Substitutions in an antibody Fv modelled against a CRM domain-containing protein

The Fv covered a surface of the CRM domain-containing protein formed mainly by a glycine-rich loop, the helix that follows it and a second loop nearby. This surface combined polar and charged side chains with accessible backbone groups and small hydrophobic patches.

Target sequence: MLTSKQRAKLKSIASTADTIGQIGKLGLNDTTYEQVSQALAARELVKYRVLETCPLSPREAAELLAEKTGAQVVQVIGSRIVLYRPNPEKPVIQL

Starting Fv: VH: QVQLVQSGAEVKKPGASVKVSCKASGYTFTSSGINWMRQAPGQGLEWMGQINSNTGKPTYADKFQGRVTFTLDTSISTAYMELSRLRSDDTAVYYCARMIYDLSTNELMSIWGQGTLVTVSS VL: DVVMTQSPLSLPVTLGQPASISCRSSQSLLPLNLNTQLHWYLQKPGQSPQLLIYEISKRASGVPDRFSGSGSGTDFTLKISRVEAEDVGVYYCMQDLGERDTFGQGTKLEIK

This is the structural model for those sequences.
Amino acid sequence: MLTSKQRAKLKSIASTADTIGQIGKLGLNDTTYEQVSQALAARELVKYRVLETCPLSPREAAELLAEKTGAQVVQVIGSRIVLYRPNPEKPVIQL
Amino acid sequence: QVQLVQSGAEVKKPGASVKVSCKASGYTFTSSGINWMRQAPGQGLEWMGQINSNTGKPTYADKFQGRVTFTLDTSISTAYMELSRLRSDDTAVYYCARMIYDLSTNELMSIWGQGTLVTVSS
Amino acid sequence: DVVMTQSPLSLPVTLGQPASISCRSSQSLLPLNLNTQLHWYLQKPGQSPQLLIYEISKRASGVPDRFSGSGSGTDFTLKISRVEAEDVGVYYCMQDLGERDTFGQGTKLEIK
Repeated sequence: MLTSKQRAKLKSIASTADTIGQIGKLGLNDTTYEQVSQALAARELVKYRVLETCPLSPREAAELLAEKTGAQVVQVIGSRIVLYRPNPEKPVIQL
Repeated sequence: QVQLVQSGAEVKKPGASVKVSCKASGYTFTSSGINWMRQAPGQGLEWMGQINSNTGKPTYADKFQGRVTFTLDTSISTAYMELSRLRSDDTAVYYCARMIYDLSTNELMSIWGQGTLVTVSS
Repeated sequence: DVVMTQSPLSLPVTLGQPASISCRSSQSLLPLNLNTQLHWYLQKPGQSPQLLIYEISKRASGVPDRFSGSGSGTDFTLKISRVEAEDVGVYYCMQDLGERDTFGQGTKLEIK
């Protein structure tokens, strides 16, 4: 469970993070869960854009991805979502 | 059975408008967007746009911007496409379609309506 | 918009022989979406189009394994390992990379 201080730090990191991908009209499926899980394993924090054509809202997409990948939702702002999952074997972000 | 059923063929004069309906049956209407395509006689498929069934926000191909309007009536699981200021080169079969995942197989399905012939002639 | 260019536009094939259809996009379809956004449809004579392949290489429900898709970036290929009479029709590639979709021109497959 992230503390308020840890969450604030993640939001600060997220503010300058690049959007590394987007979610389109097909929404989410097992392939997208695996891609996001691999990105989380490498980066621990990932930012995606949810396109207007996506059947899921940004909030819905973030929550489903978090559930499927074991991540936590850091923020949802406009069409952008940010997820966090620590990788103890290859840590990147120090909280 | 999961189906998209379209309204019947129409004959229109140049300058008129046409409104084609696309009714979903056999499942919930609101789970994915409705795409609209057309196919002129002997020609290929042309994407006209789509409407997000959750937000109601349409996206139109540039060619049709300003002449086409997509709407939804979720209470009767029906999408509509209205094309105005018709010309003879708007004669085509108009299709609605959507994508859904088959939960039992985890495979993608594409569901297309049967097509609606719109003929524009004097 | 992303332009999709198919070749050939006409493809006469002998029954039982392989067929190959090429599709090229005017811009890379990677890495804009988590799902690679290139699909193949078949429109048999007198029918609505049907999905064959989605996300480059995944077969849609009920599609026989003689159909396969491959490619990356801007260059994509649909292959039929052994053409059957029921495979006659027009094949379209389609991209749904962004908010706007585009189809290729179509490839008409005929038995010669």

All structures and binding outcomes were computed, and none was measured. H: and L: mark heavy- and light-chain residues, numbered sequentially along each chain, and target residues carry no prefix. Each round modified the best design so far, called the parent.

In the starting model, CDR-L1 lay against Q22 and the helix, with L:L34 among I23, T32, V36 and Y48. K25 formed a salt bridge with L:D101 and hydrogen bonds with H:N35 and H:Q50. CDR-H3 met L26, N29 and D30, while CDR-H2 covered E52 to P55.

Round 1 combined L:L30N and L:L97D, and predicted binding rose sharply. In CDR-L1, a leucine without a stable contact became an asparagine that hydrogen-bonded to the I20 backbone. Position 97 in CDR-L3 bonded to Q22 through its backbone before and after, while neighbouring contacts with Q22 rearranged. The new amide may have helped seat CDR-L1, but neither substitution was tested alone. Both were carried forward.

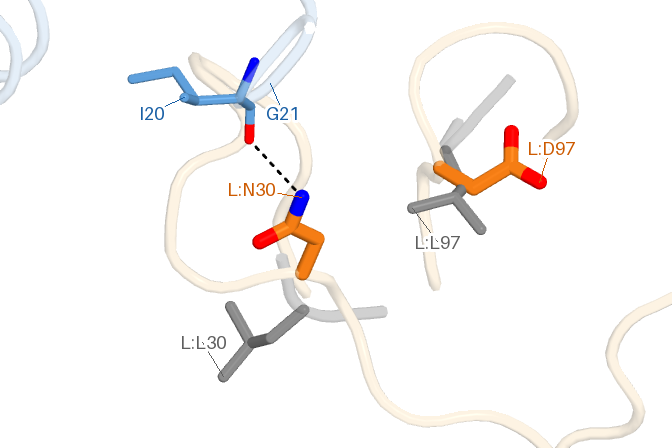
L:L30N and L:L97D with I20 and G21, showing old side chains in gray, new ones in orange and target residues in blue. Only one of the repeated predictions is pictured each time, with dashes for its possible hydrogen bonds; the description keeps to bonds found in a majority of the models.

Round 2 tested L:G98Y, and modelled affinity was severely compromised. This CDR-L3 glycine had hydrogen-bonded to T53 through its backbone. The variant could not be placed reliably on the target, possibly because the loop had no room for a ring.

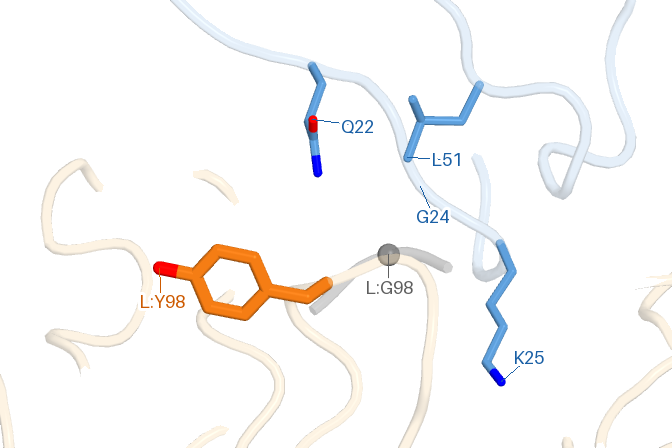
L:G98Y laid onto the parent's pose, with Q22, G24, K25 and L51.

With H:N54Y, L:N35H and L:D97L in round 3, the Fv was predicted to grip the target far less well. In the parent, H:N54 bonded to the P55 backbone, L:N35 touched L26 and bonded to the G27 backbone, and the L:D97 backbone engaged Q22. Rings may fit poorly where small amides approach the target's main chain, but no dependable pose emerged to show this.

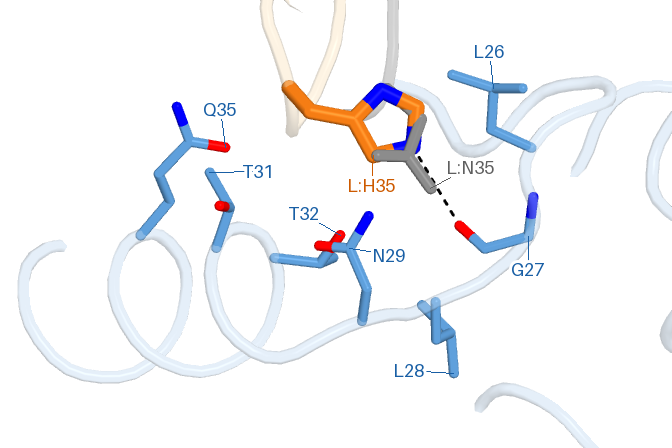
L:N35H with L26, G27, L28, N29, T31, T32 and Q35.

For L:G98H in round 4, the computed result was a large loss of affinity. Like tyrosine, histidine replaced the glycine that bonded to T53 and left the binding mode uncertain. The position may need glycine's small size or its backbone flexibility.

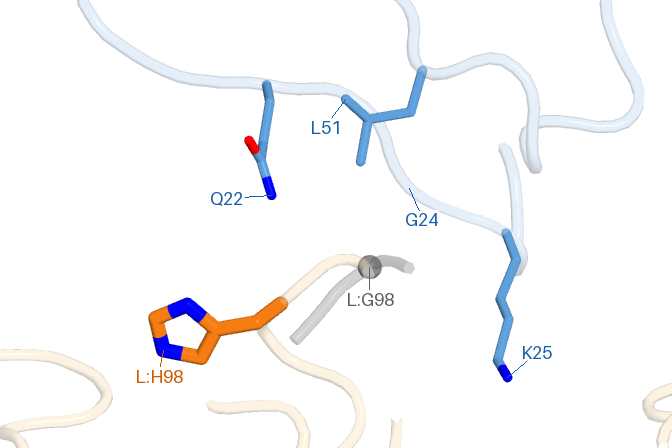
L:G98H laid onto the parent's pose, with Q22, G24, K25 and L51.

Round 5 paired L:L32D with L:N33F, and predicted binding fell steeply. Position 32 exchanged packing against I20 for a main-chain bond with Q22. The phenylalanine rested on Q22 and L51 but could not make the asparagine's bond to the Q22 backbone. The pose shifted, and the L:N30 and L:D97 bonds disappeared, suggesting that the added packing was poor compensation.

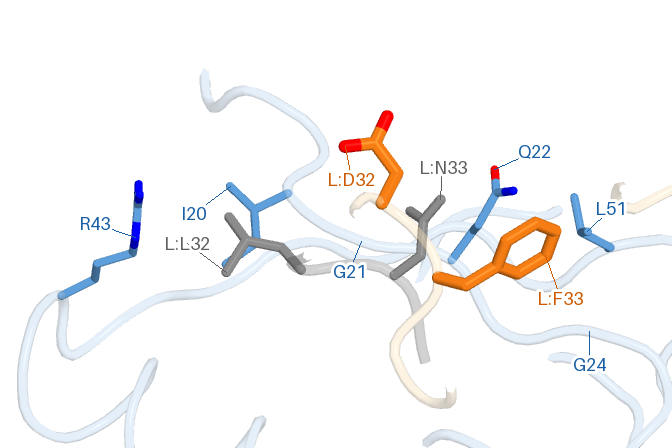
L:L32D and L:N33F with I20, G21, Q22, G24, R43 and L51.

Round 6 introduced H:M99L, L:D96L and L:G98N, and modelled affinity was greatly reduced. The leucines turned marginal contacts into packing, H:L99 against L26 and L:L96 against K25 and L26. However, position 98 lost its bond to T53, and CDR-L1 lost bonds to the I20 and Q22 backbone. This again fitted a need for glycine, although that substitution was not isolated.

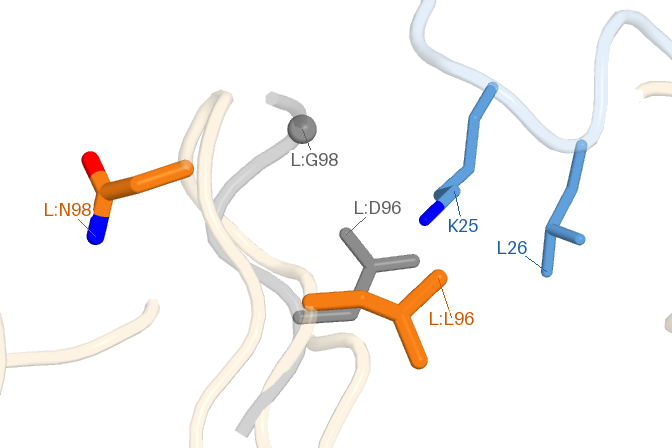
L:G98N and L:D96L with K25 and L26, the parent laid onto the variant's pose.

With L:L34Y in round 7, the expected grip was much weaker. The leucine had nestled among I23, T32, Q35, V36 and Y48 while its main chain paired with that of Q22. The variant had no reliable pose, plausibly because this pocket could not accept a longer ring with a polar tip.

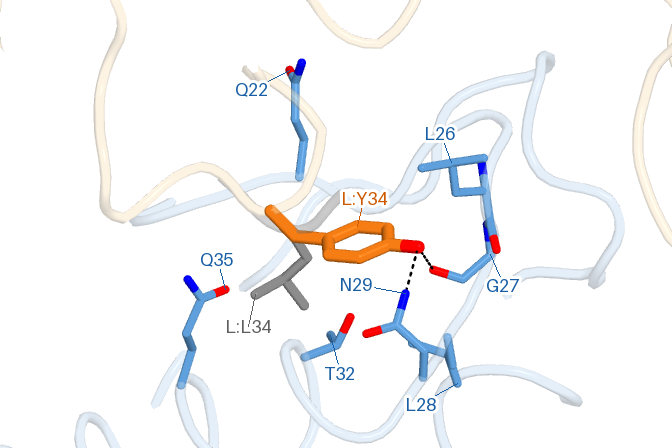
L:L34Y with Q22, L26, G27, L28, N29, T32 and Q35.

For L:N33D in round 8, the prediction was a gain in affinity. Aspartate preserved the asparagine's packing on Q22 and its bond to that residue's backbone, and L:G98 gained a main-chain bond with K25. A carboxylate of nearly the same shape may have been a better hydrogen-bond acceptor. This variant became the parent.

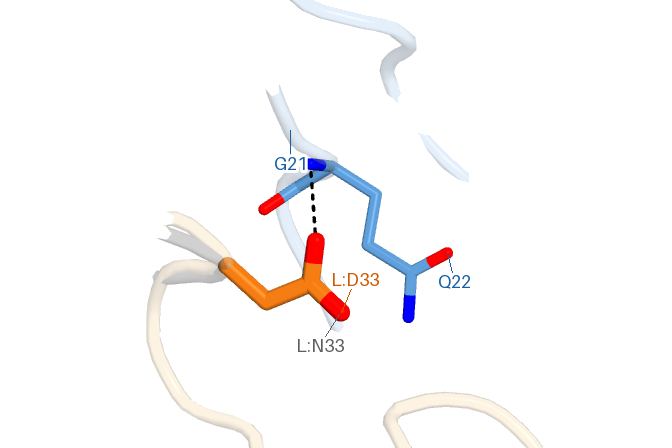
L:N33D with G21 and Q22.

Round 9 combined H:N106H, L:D33N and L:T36P, and predicted binding went down. Packing on D30 faded at heavy position 106, light position 33 bonded to Q22 but no longer to its backbone, and proline lost the threonine's glancing contact with Q22. Reversal of the preceding substitution may account for part of the decline.

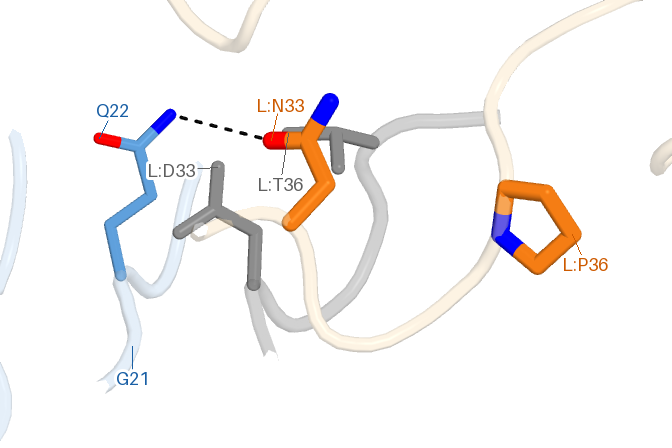
L:D33N and L:T36P with G21 and Q22.

Round 10 tested L:N35Q, and modelled affinity was strongly compromised. The longer amide bonded to N29 and T32 in place of the contacts with L26 and the G27 backbone. Elsewhere in CDR-L1, the L:N30 and L:D33 bonds to the target backbone were lost, as was L:L34 packing on I23. The extra methylene may have displaced the loop.

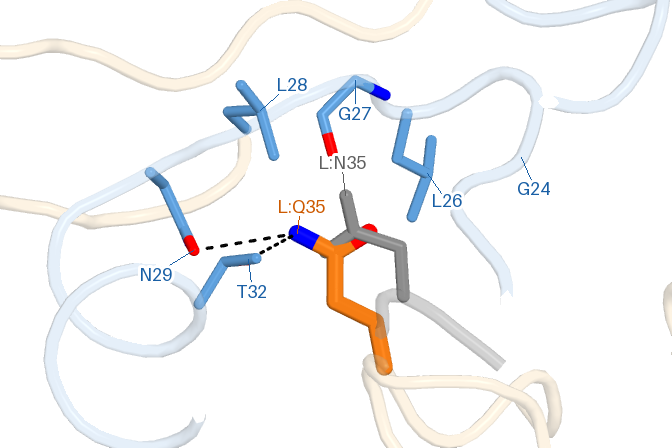
L:N35Q with G24, L26, G27, L28, N29 and T32.

With H:N106H alone in round 11, the Fv was predicted to hold the target less well. In CDR-H3, histidine hydrogen-bonded to D30 where asparagine had packed, and the L:D33 backbone gained a bond to Q35. These contacts did not explain the decline.

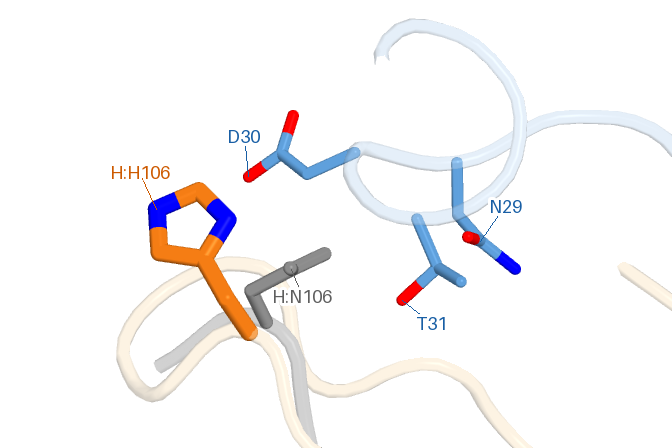
H:N106H with N29, D30 and T31.

For H:Y101F, H:L108W and L:D101G in round 12, the estimate was a large loss of affinity. Tryptophan packed more fully on L26 than leucine had, but phenylalanine lost the tyrosine's hydrogen bond and packing with N29. Glycine removed the salt bridge to K25, which paired with L:D96 instead. The original polar contacts may have been worth more than their replacements.

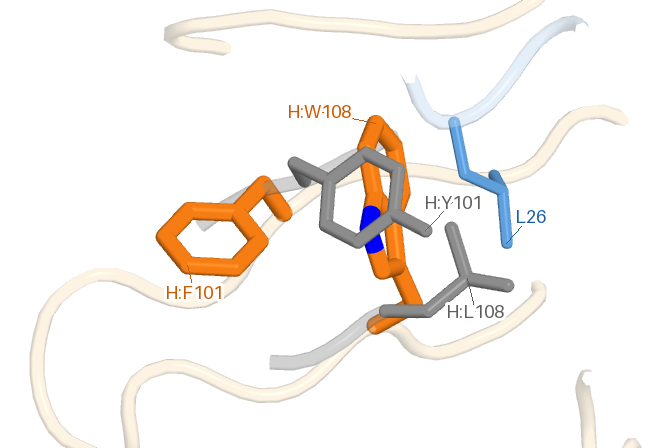
H:Y101F and H:L108W with L26, the parent laid onto the variant's pose.

Round 13 introduced L:D33T, and predicted binding dropped sharply. Threonine still touched and bonded to Q22, but no longer to its backbone. L:N30 and L:L32 lost hold of I20, and L:L34 of I23, so the branched, neutral side chain may have disturbed the seating of the loop.

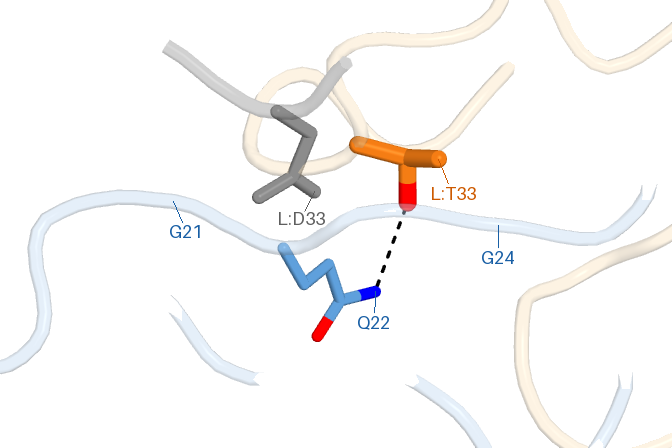
L:D33T with G21, Q22 and G24.

Round 14 tested L:P31Q, and modelled affinity was much lower. Proline had only grazed Q35, and glutamine made no lasting contact. The L:N30 and L:D33 bonds to the target backbone nevertheless disappeared, suggesting that proline's rigid ring helped shape CDR-L1.

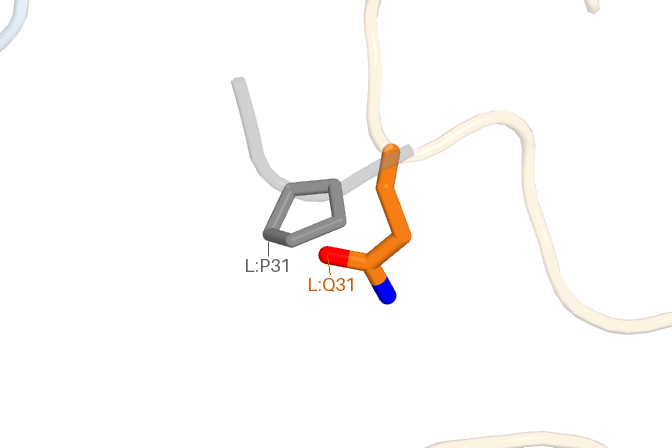
L:P31Q, with no target residue close enough to be drawn.

With H:I100V, H:N106H and H:M109E in round 15, the Fv was predicted to grip the target better. Where asparagine had only packed on D30, histidine packed on D30 and Y33, bonded to the D30 backbone and engaged N29 through its own backbone. Valine brushed L26 and P55, unlike isoleucine, and position 109 had no stable contact in either form. H:Y101 gained a main-chain bond with L26 and packing on L28, although L:N30 and L:D33 lost their bonds to the target backbone. Since histidine alone had been unfavorable, one or both companions may have repositioned CDR-H3. All three substitutions were carried forward.

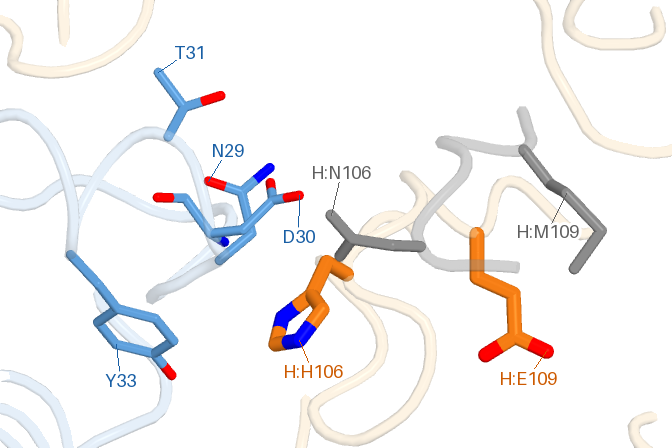
H:N106H and H:M109E with N29, D30, T31 and Y33.

For H:K57Q, H:Y101W and L:D96W in round 16, the calculation indicated a large loss of affinity. Neutral glutamine gave up the salt bridge to E52, and H:W101 kept packing on N29 but lost L26 and L28. L:W96 extended its contacts from K25 to G24 and L51. The pose shifted, perhaps to accommodate the larger rings, and H:H106 lost its bonds to N29 and D30.

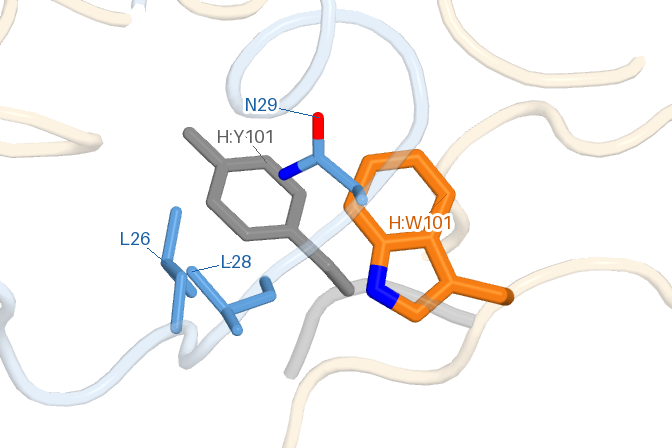
H:Y101W with L26, L28 and N29, the parent laid onto the variant's pose.

Round 17 combined H:S32G, H:N52D and L:L32V, and predicted binding fell greatly. In the parent, H:S32 skimmed P55, H:N52 bonded to the E52 and C54 backbone, and L:L32 lay along I20 to Q22. Aspartate lacks asparagine's side-chain donor and valine has less reach than leucine, but without a trustworthy pose the cause remained unresolved.

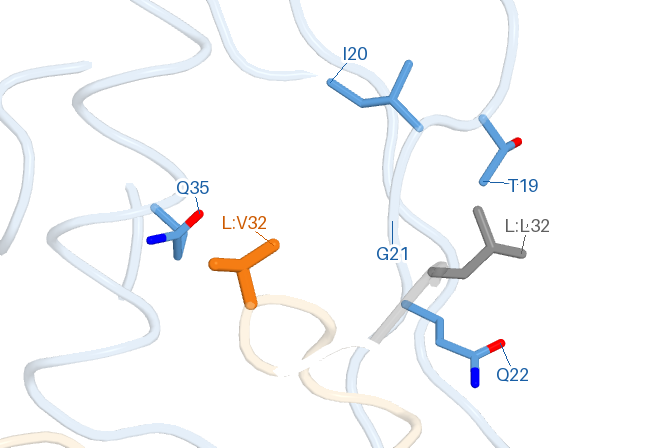
L:L32V laid onto the parent's pose, with T19, I20, G21, Q22 and Q35.

The best design overall came from round 15 and was predicted to bind far better than the start. It carried L:L30N, L:N33D, L:L97D, H:I100V, H:N106H and H:M109E.

Final Fv: VH: QVQLVQSGAEVKKPGASVKVSCKASGYTFTSSGINWMRQAPGQGLEWMGQINSNTGKPTYADKFQGRVTFTLDTSISTAYMELSRLRSDDTAVYYCARMVYDLSTHELESIWGQGTLVTVSS VL: DVVMTQSPLSLPVTLGQPASISCRSSQSLNPLDLNTQLHWYLQKPGQSPQLLIYEISKRASGVPDRFSGSGSGTDFTLKISRVEAEDVGVYYCMQDDGERDTFGQGTKLEIK

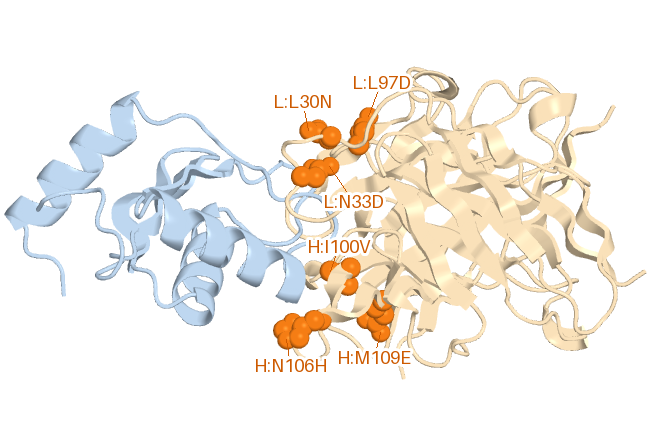
The final complex, with the target in pale blue, the Fv in pale orange and side chains that differ from the start as orange spheres.

Overall, the predictions favored a closely fitted CDR-L1 against I20 to Q22 and the helix. This meant leucines at L:32 and L:34 for packing, aspartate at L:33 for bonding to Q22, a short amide at L:35 and proline at L:31, probably for loop shape. L:N30 and L:D97 were favored as a pair, although the bond to I20 did not persist. In CDR-H3, tyrosine at H:101 spanned L26 to N29, and histidine at H:106 reached D30 and Y33 but was favored only alongside H:V100 and H:E109. The preferred designs also kept an acid at L:101 for K25, a base at H:57 for E52 and an amide at H:52 for the second loop's backbone, though these were changed only in combinations.

The predictions argued against any of the side chains tried in place of L:G98, against rings at L:33 to L:35, and against trading polar contacts for bulk. Additional packing on L26 did not by itself ensure better predicted binding.